The target is an HTH luxR-type domain-containing protein from Streptomyces.

Target sequence: MAAGDAVITPGLTRALIDAVRQQRTTHPLHQASGLDTLTGREHDVLIAAASGWSNAEIAERLSIAPTTVKTHVSNILAKIGARARVQAVAFAYESGLIRPAA

Starting minibinder sequence: SSEREIERLLERVAKLIRGGQFPAALAILERHVDSTAASDSARRKRFMRQILTRVAIIARRVARAAGPGSPRSAAYDRFYVGLDALLDKLDD

Structure prediction before any mutation:
Amino acid sequence: MAAGDAVITPGLTRALIDAVRQQRTTHPLHQASGLDTLTGREHDVLIAAASGWSNAEIAERLSIAPTTVKTHVSNILAKIGARARVQAVAFAYESGLIRPAA
Amino acid sequence: SSEREIERLLERVAKLIRGGQFPAALAILERHVDSTAASDSARRKRFMRQILTRVAIIARRVARAAGPGSPRSAAYDRFYVGLDALLDKLDD
């Protein structure tokens, strides 16, 4: 498969998120989840990760060390009970923490 | 268009996930990741990471529909770890 420019667009990503929400999953805007316990910096790291940035790109974007990014990711995983980074990112999308440009 | 190709890829992966065929789903994704990792394009790598995120969203939705007592709960966890390993291939 070619990984060309039109492989995924922001509109397609939003459509997927909207479809999940339309299935009427339990999706409270504010719930007692690990997301409530994220620090401001952890929140910024999670948003950047969900946008597809690598740890190195996140470090550069946030003006912090790459090892600090790894620490923030580890803390995010522990706080939300996730075993994997993709799990945390997926949860952030489903919970409404992260919105495509709308 | 390429959007249709991605939708077809995600449909294939979703079908495999619903059927519990997690190694097959990872194998398909790994081929795309390996091709992307060989490129010097940060834009392509970022896009591939976004695809892996969408796969994780699909897997999570399927897992939630199966319920918390599903015999596949450990398989979903291993699948997420497998997706993270694919992400690591894309990191600089």

All structures and binding changes described here are computed, and none is confirmed by measurement.

## Trial 1: I57R, R60L, V81E

In the starting binder, our first reference, I57 on helix 3 rests against target A90 and Y93, and R60 meets target F91 and forms a salt bridge with E94. V81, on helix 4, grazes target A84. For the variant with all three swaps, predicted binding improves, and it becomes the reference.

The pose shifts. R57 still lies against A90 and Y93 and, along with binder R61, now pairs with target E94. L60 covers target A90 and E94, and E81 pairs with target R83. Better charge matching is a plausible reason, though no swap can be credited alone.

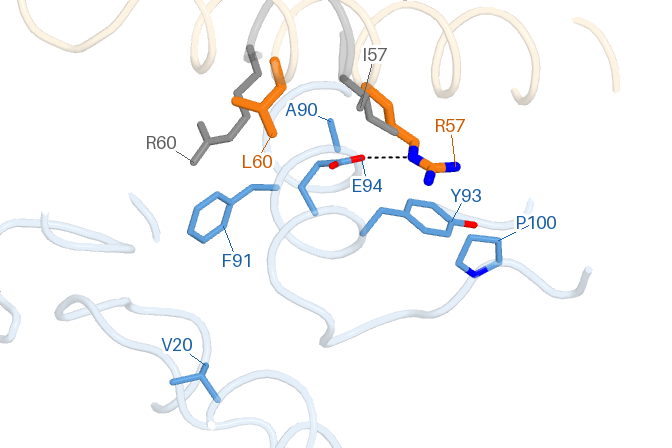
I57R and R60L near target A90, F91, Y93 and E94, with old side chains gray, new ones orange and target residues blue. Throughout, dashed lines are the polar contacts of just the one model drawn; some don't hold up in repeat predictions, and the text doesn't count them.

## Trial 2: L60I, Y80K, L83I

Binder L60 touches target A90 and E94, while on helix 4, Y80 touches target Q87 and L83 touches target V86. Together, these swaps are predicted to impair binding severely.

No reliable binding pose emerges. Isoleucine branches closer to the backbone than leucine and may fit less well, and lysine brings positive charge toward the target's arginines. Any of these could be responsible, and the reference stays.

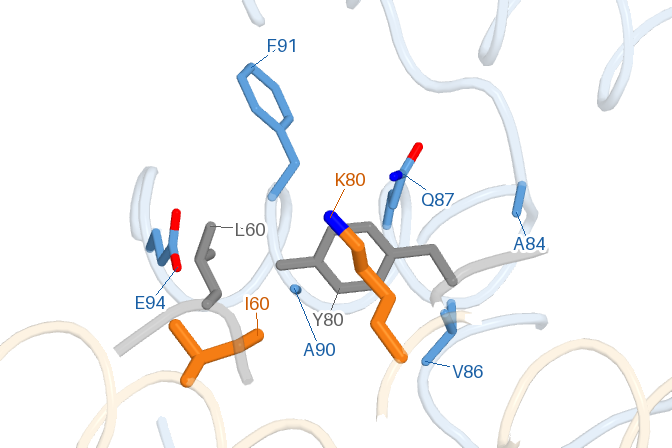
L60I and Y80K near target V86, Q87, A90 and E94.

## Trial 3: R46A, R57Y, Y80F

Binder R46, on helix 3, touches target G52 and pairs with target E57. Binder R57 meets target A90, Y93 and E94, and Y80 meets target Q87. If these swaps were made, binding would be expected to suffer badly.

The variant cannot be placed on the target with confidence and is dropped. Losing an arginine at each of the target's two glutamates may be the cause.

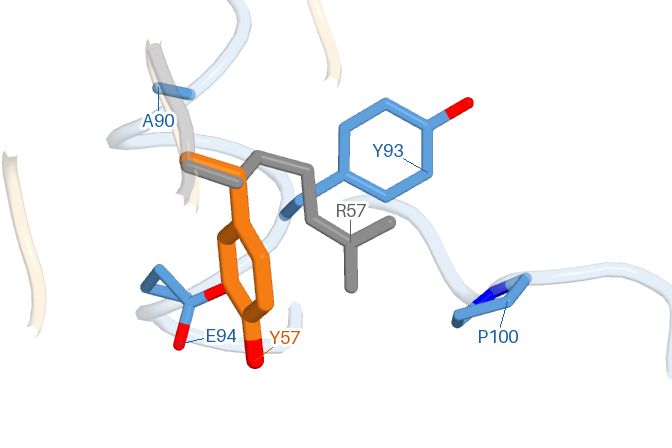
R57Y, laid onto the reference pose, near target A90, Y93 and E94.

## Trial 4: R61S, D84L, D91W

Binder R61 pairs with target E94. D84, on helix 4, touches target A84 and hydrogen-bonds to the backbone of target R85 and V86. D91, in the binder's tail, brushes target S54, N55 and R85. The predicted verdict is a weaker binder, so the reference stays.

The binder docks differently, with S61 against target L29, L84 against A90 and Y93, and W91 against G52, R85 and V89. Leucine's side chain cannot accept hydrogen bonds and serine cannot form a salt bridge, so the original pose may have lost its anchors.

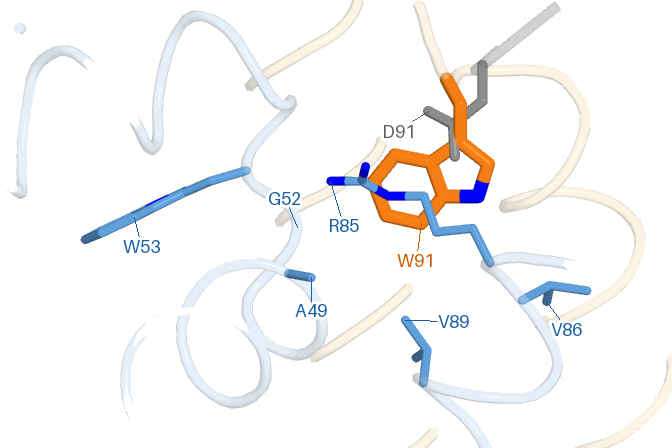
D91W near target G52, R85 and V89, with the reference binder laid onto the new pose.

## Trial 5: A66R, A74E, D77Q

Binder A66 on helix 3 and A74 on helix 4 make no lasting contact with the target, while D77 lies against target R83. For this variant, predicted binding improves, and all three swaps carry forward.

E74 forms a salt bridge with R83, and Q77 keeps touching R83 while adding a hydrogen bond to target Q87. R66 stays out of contact. The new polar links on helix 4 are the likeliest explanation, though their shares cannot be separated.

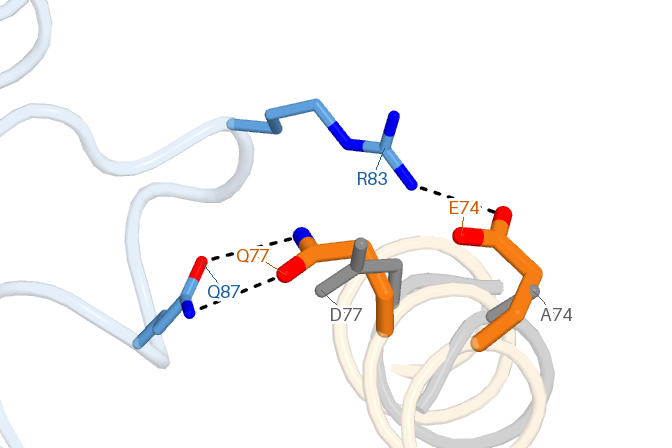
D77Q and A74E beside target R83 and Q87.

## Trial 6: R64Y, Q77E, L83Y

Binder R64, on helix 3, pairs with target E94, Q77 meets target R83 and Q87, and L83 rests on target V86. The computation has these swaps impairing binding heavily.

There is no dependable pose, and the reference stays. Tyrosine may be too bulky beside V86, while the other swaps remove a salt bridge and an amide that can donate hydrogen bonds.

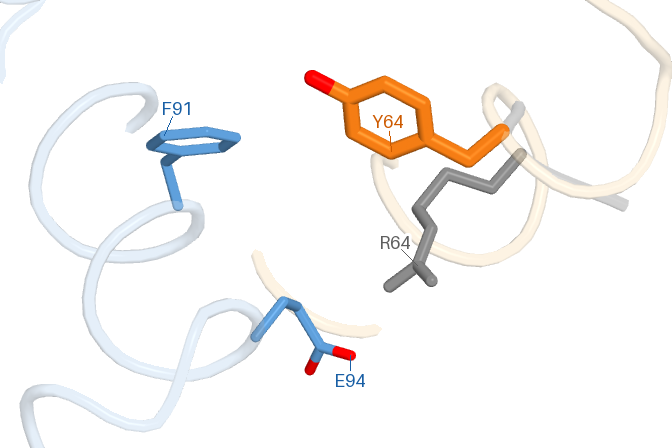
R64Y, laid onto the reference pose, near target F91 and E94.

## Trial 7: T53N

Binder T53, in the middle of helix 3, touches target V89. With this swap, binding is expected to improve, and the variant becomes the reference.

N53 keeps the V89 contact and hydrogen-bonds to the backbone of target A49 and A50. As the only swap, it earns the credit. Its amide reaches farther than threonine's hydroxyl, which probably lets it satisfy backbone carbonyls near the end of a target helix.

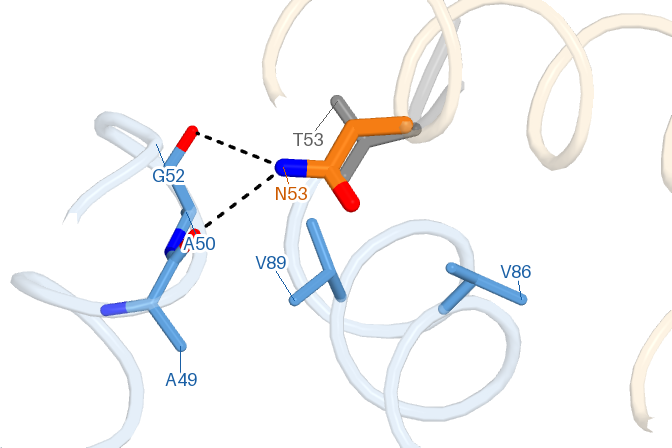
T53N beside target A49, A50 and V89.

## Trial 8: E11R, K15R, G67D

Binder E11 and K15 on helix 1, and G67 in a loop, have no regular contact with the target. The predicted verdict is an equivalent binder, and the reference stays.

The new side chains do not engage the target either, which probably explains the result. Contacts appear between binder R49 and target W53, and between binder D91 and target S54, without evident benefit.

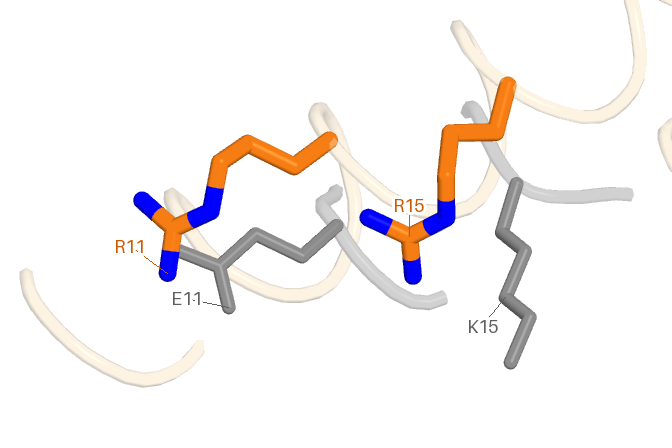
E11R and K15R, with no target residue close enough to draw.

## Trial 9: D88G

Binder D88, late in helix 4, forms a salt bridge with target R85. For the D88G variant, predicted binding is essentially unchanged.

Glycine gives up the contact, so this bridge seems dispensable, perhaps because binder D84 also pairs with R85 in the reference. With nothing gained, D88 stays.

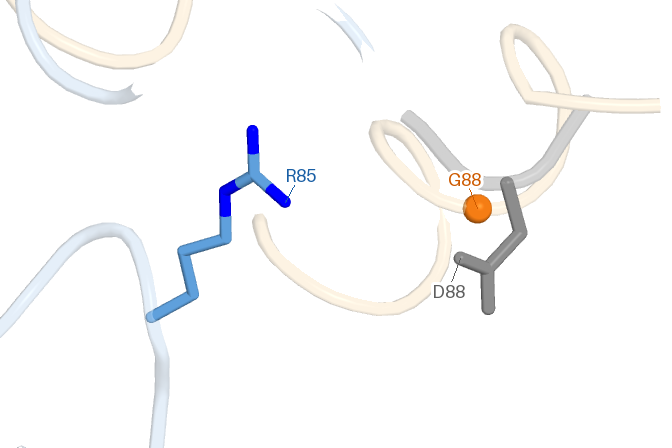
D88G beside target R85.

## Trial 10: R49Q, R61Y, D84W

Binder R49, on helix 3, hydrogen-bonds to the backbone of target G52, touches S54 and pairs with target E57. R61 pairs with target E94, and D84 holds both the charge of target R85 and the backbone of R85 and V86. These swaps are predicted to damage binding greatly.

No trustworthy complex is found, and the variant is dropped. Charged partners vanish from separate parts of the interface, and tryptophan is probably a poor fit where a small carboxylate meets backbone.

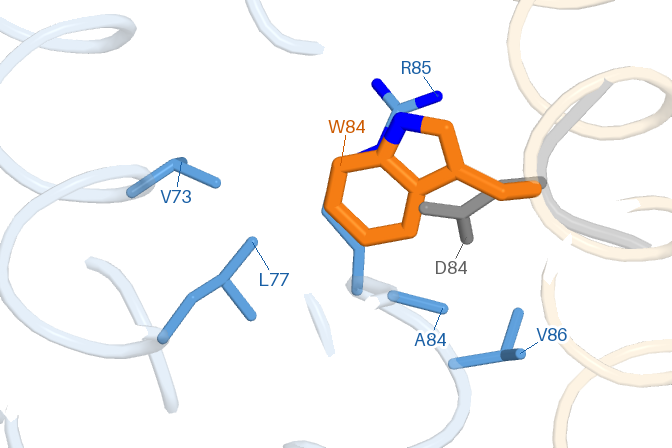
D84W, laid onto the reference pose, near target A84, R85 and V86.

## Trial 11: R46H, E81L, D84I

Binder R46 lies against target G52 and W53 and pairs with target E57. E81 pairs with target R83, and D84 grips target R85 and V86. If these swaps were made, modelled binding would be seriously compromised.

The pose is uncertain, and the reference stays. Histidine is short and mostly neutral, and the two hydrophobic side chains cannot balance the target's arginines. Position 84 is again suspect, but has never changed alone.

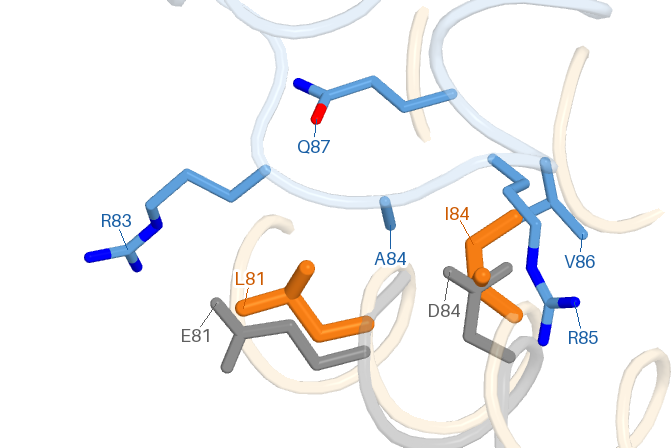
D84I and E81L, laid onto the reference pose, near target R83, R85 and V86.

## Trial 12: A56Y, R64L, E74D

Binder A56, on helix 3, sits against target V86, R64 pairs with target E94, and E74 pairs with target R83. The predicted verdict is a much weaker binder, which is set aside.

The pose shifts. Y56 spreads over target V86, Q87 and A90, L64 only skims target A19, and the shorter D74 loses R83. Binder N53 lets go of target A49, and R57 and L60 leave target A90. This suggests that tyrosine wedges the surfaces apart where alanine lets them close.

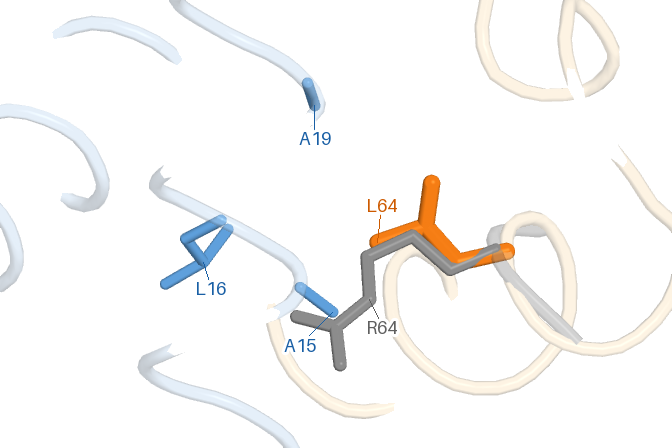
R64L near target A15, L16 and A19, with the reference binder laid onto the new pose.

## Trial 13: R57I, L60F, R64H

In the current reference, binder R57 touches target A90 and Y93 but no longer pairs with E94. L60 touches target A90 and E94, and R64 pairs with E94. For this variant, predicted binding stays about level, so it is not adopted.

In a shifted pose, I57 touches target L16, A90 and Y93, F60 adds target F91, and H64 has no lasting partner. Either the added nonpolar contact offsets the lost salt bridge, or neither matters much.

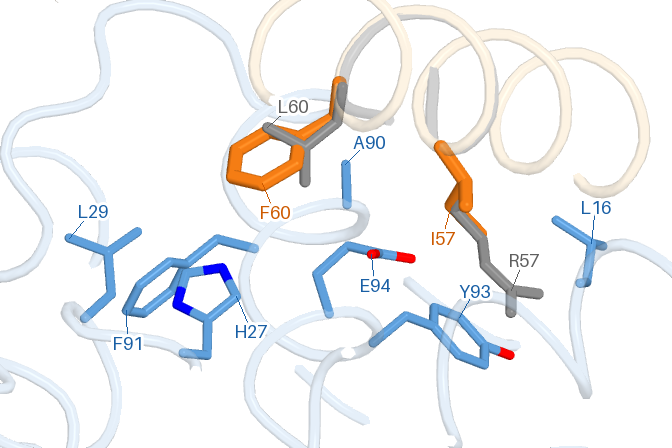
L60F and R57I near target L16, A90, F91 and Y93, with the reference binder laid onto the new pose.

## Trial 14: A37I, Q50R, R57I

Binder A37, on helix 2, has no regular target partner. Q50, on helix 3, hydrogen-bonds to the backbone of target S51, and R57 rests on target A90 and Y93. These swaps make little difference to predicted binding, and the reference stays.

I37 remains out of contact, R50 touches S51 without the hydrogen bond, and I57 covers the same residues as arginine. Position 57 seems to contribute mainly hydrocarbon surface, which either side chain supplies.

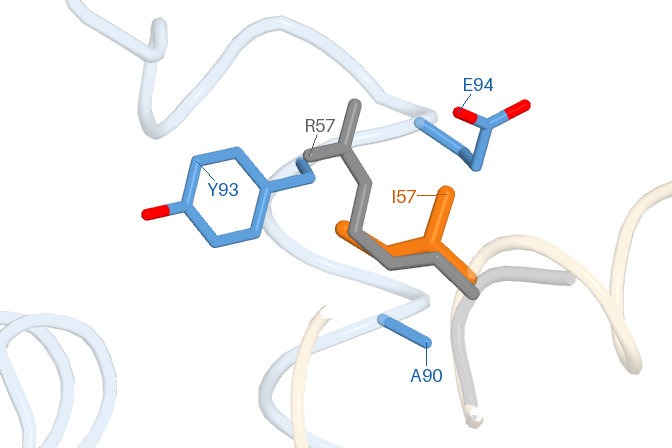
R57I near target A90, Y93 and E94.

## Trial 15: L60Y

Binder L60 lies against target A90 and E94. If L60Y were made, binding would be expected to stay much the same.

Y60 keeps these contacts and adds target F91, as phenylalanine did. There appears to be room for a ring but no clear reward for it, and leucine is retained.

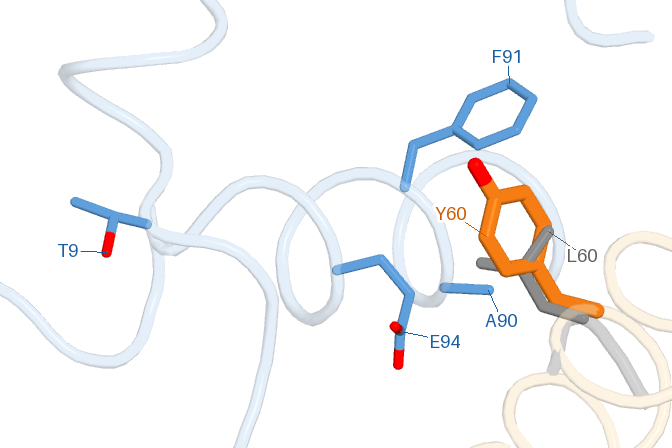
L60Y near target A90, F91 and E94.

## Trial 16: R46M, R49A, Y80F

Binder R46 and R49 lie along the target loop at G52 to S54, and both pair with target E57. Y80 rests on target V86 and Q87. The predicted verdict is a weaker binder, and the reference stays.

M46 still touches target G52 and W53, A49 touches G52, and F80 keeps tyrosine's contacts. However, the salt bridges to E57 and the hydrogen bond to G52 are gone, as is the bond from binder Q77 to target Q87. These polar losses probably outweigh new contacts from binder R72 to target G81 and F91, and from binder D91 to target S54.

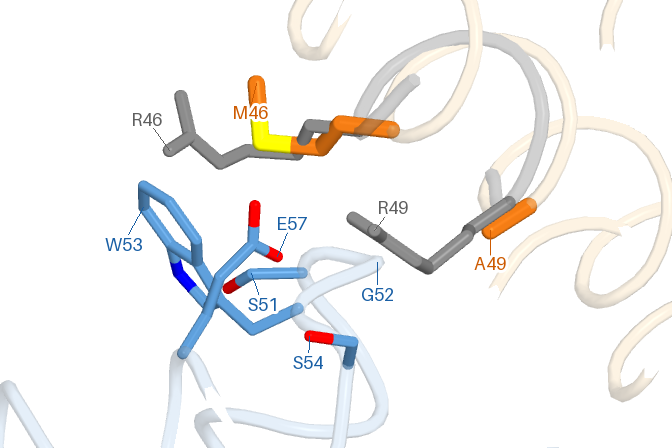
R46M and R49A near target G52, W53, S54 and E57.

## Trial 17: R46K, R57D, E81R

Binder R46 meets target G52, W53 and E57, binder R57 covers target A90 and Y93, and E81 pairs with target R83. For this variant, predicted binding deteriorates sharply, and it is dropped.

The pose shifts. K46 still touches G52 and W53 but misses target E57, D57 hardly reaches A90 and Y93, and R81 sits close to the like charge of R83. Binder E74 and R61 also lose their salt bridges, to target R83 and E94 respectively. Repulsion and poorer packing probably both contribute.

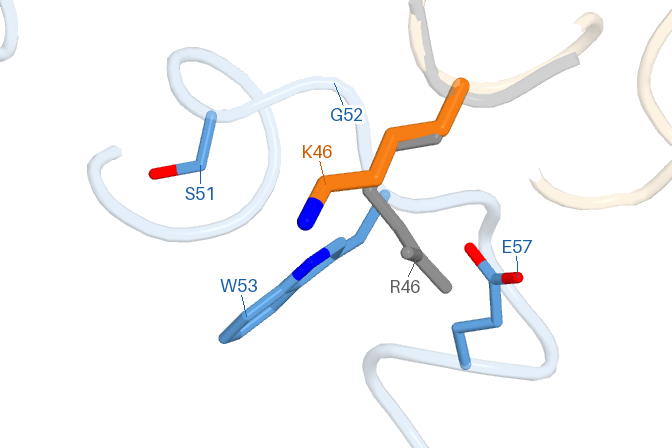
R46K near target G52, W53 and E57.

## Trial 18: D91E

Binder D91 only brushes target S54 and R85. D91E makes no real difference to predicted binding, so the reference stays.

The longer E91 touches target S54 and N55 and hydrogen-bonds to the N55 backbone. The contacts do not explain the lack of gain, though a chain end may be too mobile to profit from them.

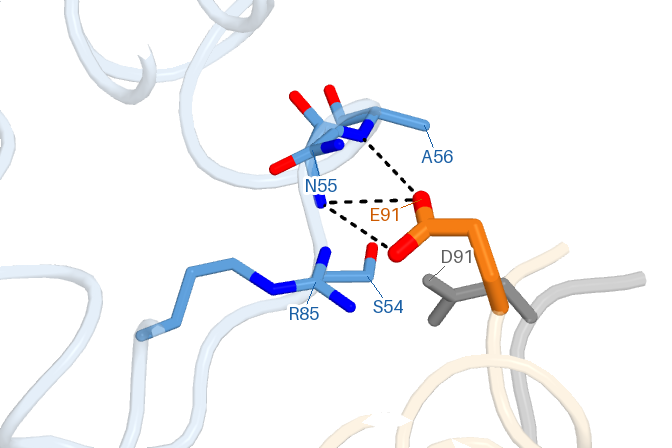
D91E near target S54, N55 and R85.

## The final design

The best design is the reference from trial 7, carrying T53N, I57R, R60L, A66R, A74E, D77Q and V81E. It has a confidently modelled interface and is predicted to bind far better than the starting design.

Final sequence: SSEREIERLLERVAKLIRGGQFPAALAILERHVDSTAASDSARRKRFMRQILNRVARIALRVARARGPGSPRSEAYQRFYEGLDALLDKLDD

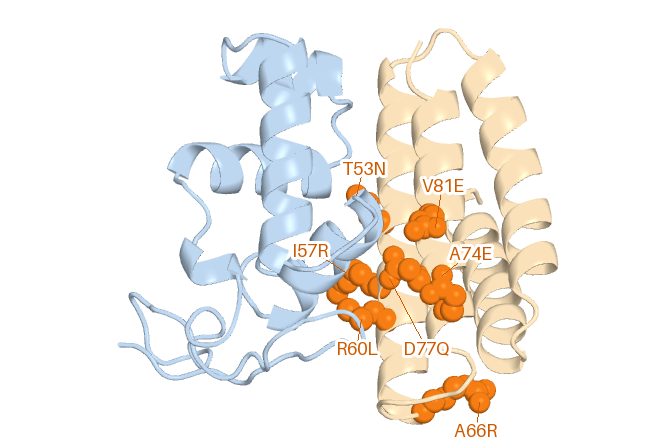
The final complex, with the target pale blue, the binder pale orange and side chains that differ from the start as orange spheres.

The predictions favor a binder whose helices 3 and 4 cover target V86, V89, A90 and Y93, with matched charges around them. On helix 3, that means arginines at 46 and 49 for target E57, and arginine at 61, with the more replaceable R64, for target E94. Asparagine at 53, bonding to the backbone of target A49 and A50, is the one gain shown in isolation. Position 56 appears best kept small, 57 accepts arginine or isoleucine, and 60 accepts leucine or an aromatic ring.

On helix 4, the predictions favor glutamates at 74 and 81 for target R83, glutamine at 77 for target Q87, and aspartate at 84 for target R85 and the adjoining backbone. Binder Y80, L83 and L87 supply nonpolar cover for target V86, while the swaps tried at 88, 91 and on helix 1 matter little.

The predictions disfavor hydrophobic residues at binder position 84, loss of the arginines facing target E57, bulk at 56, an acid at 57 and positive charge facing target R83. These warnings come from combined swaps, so each remains an inference.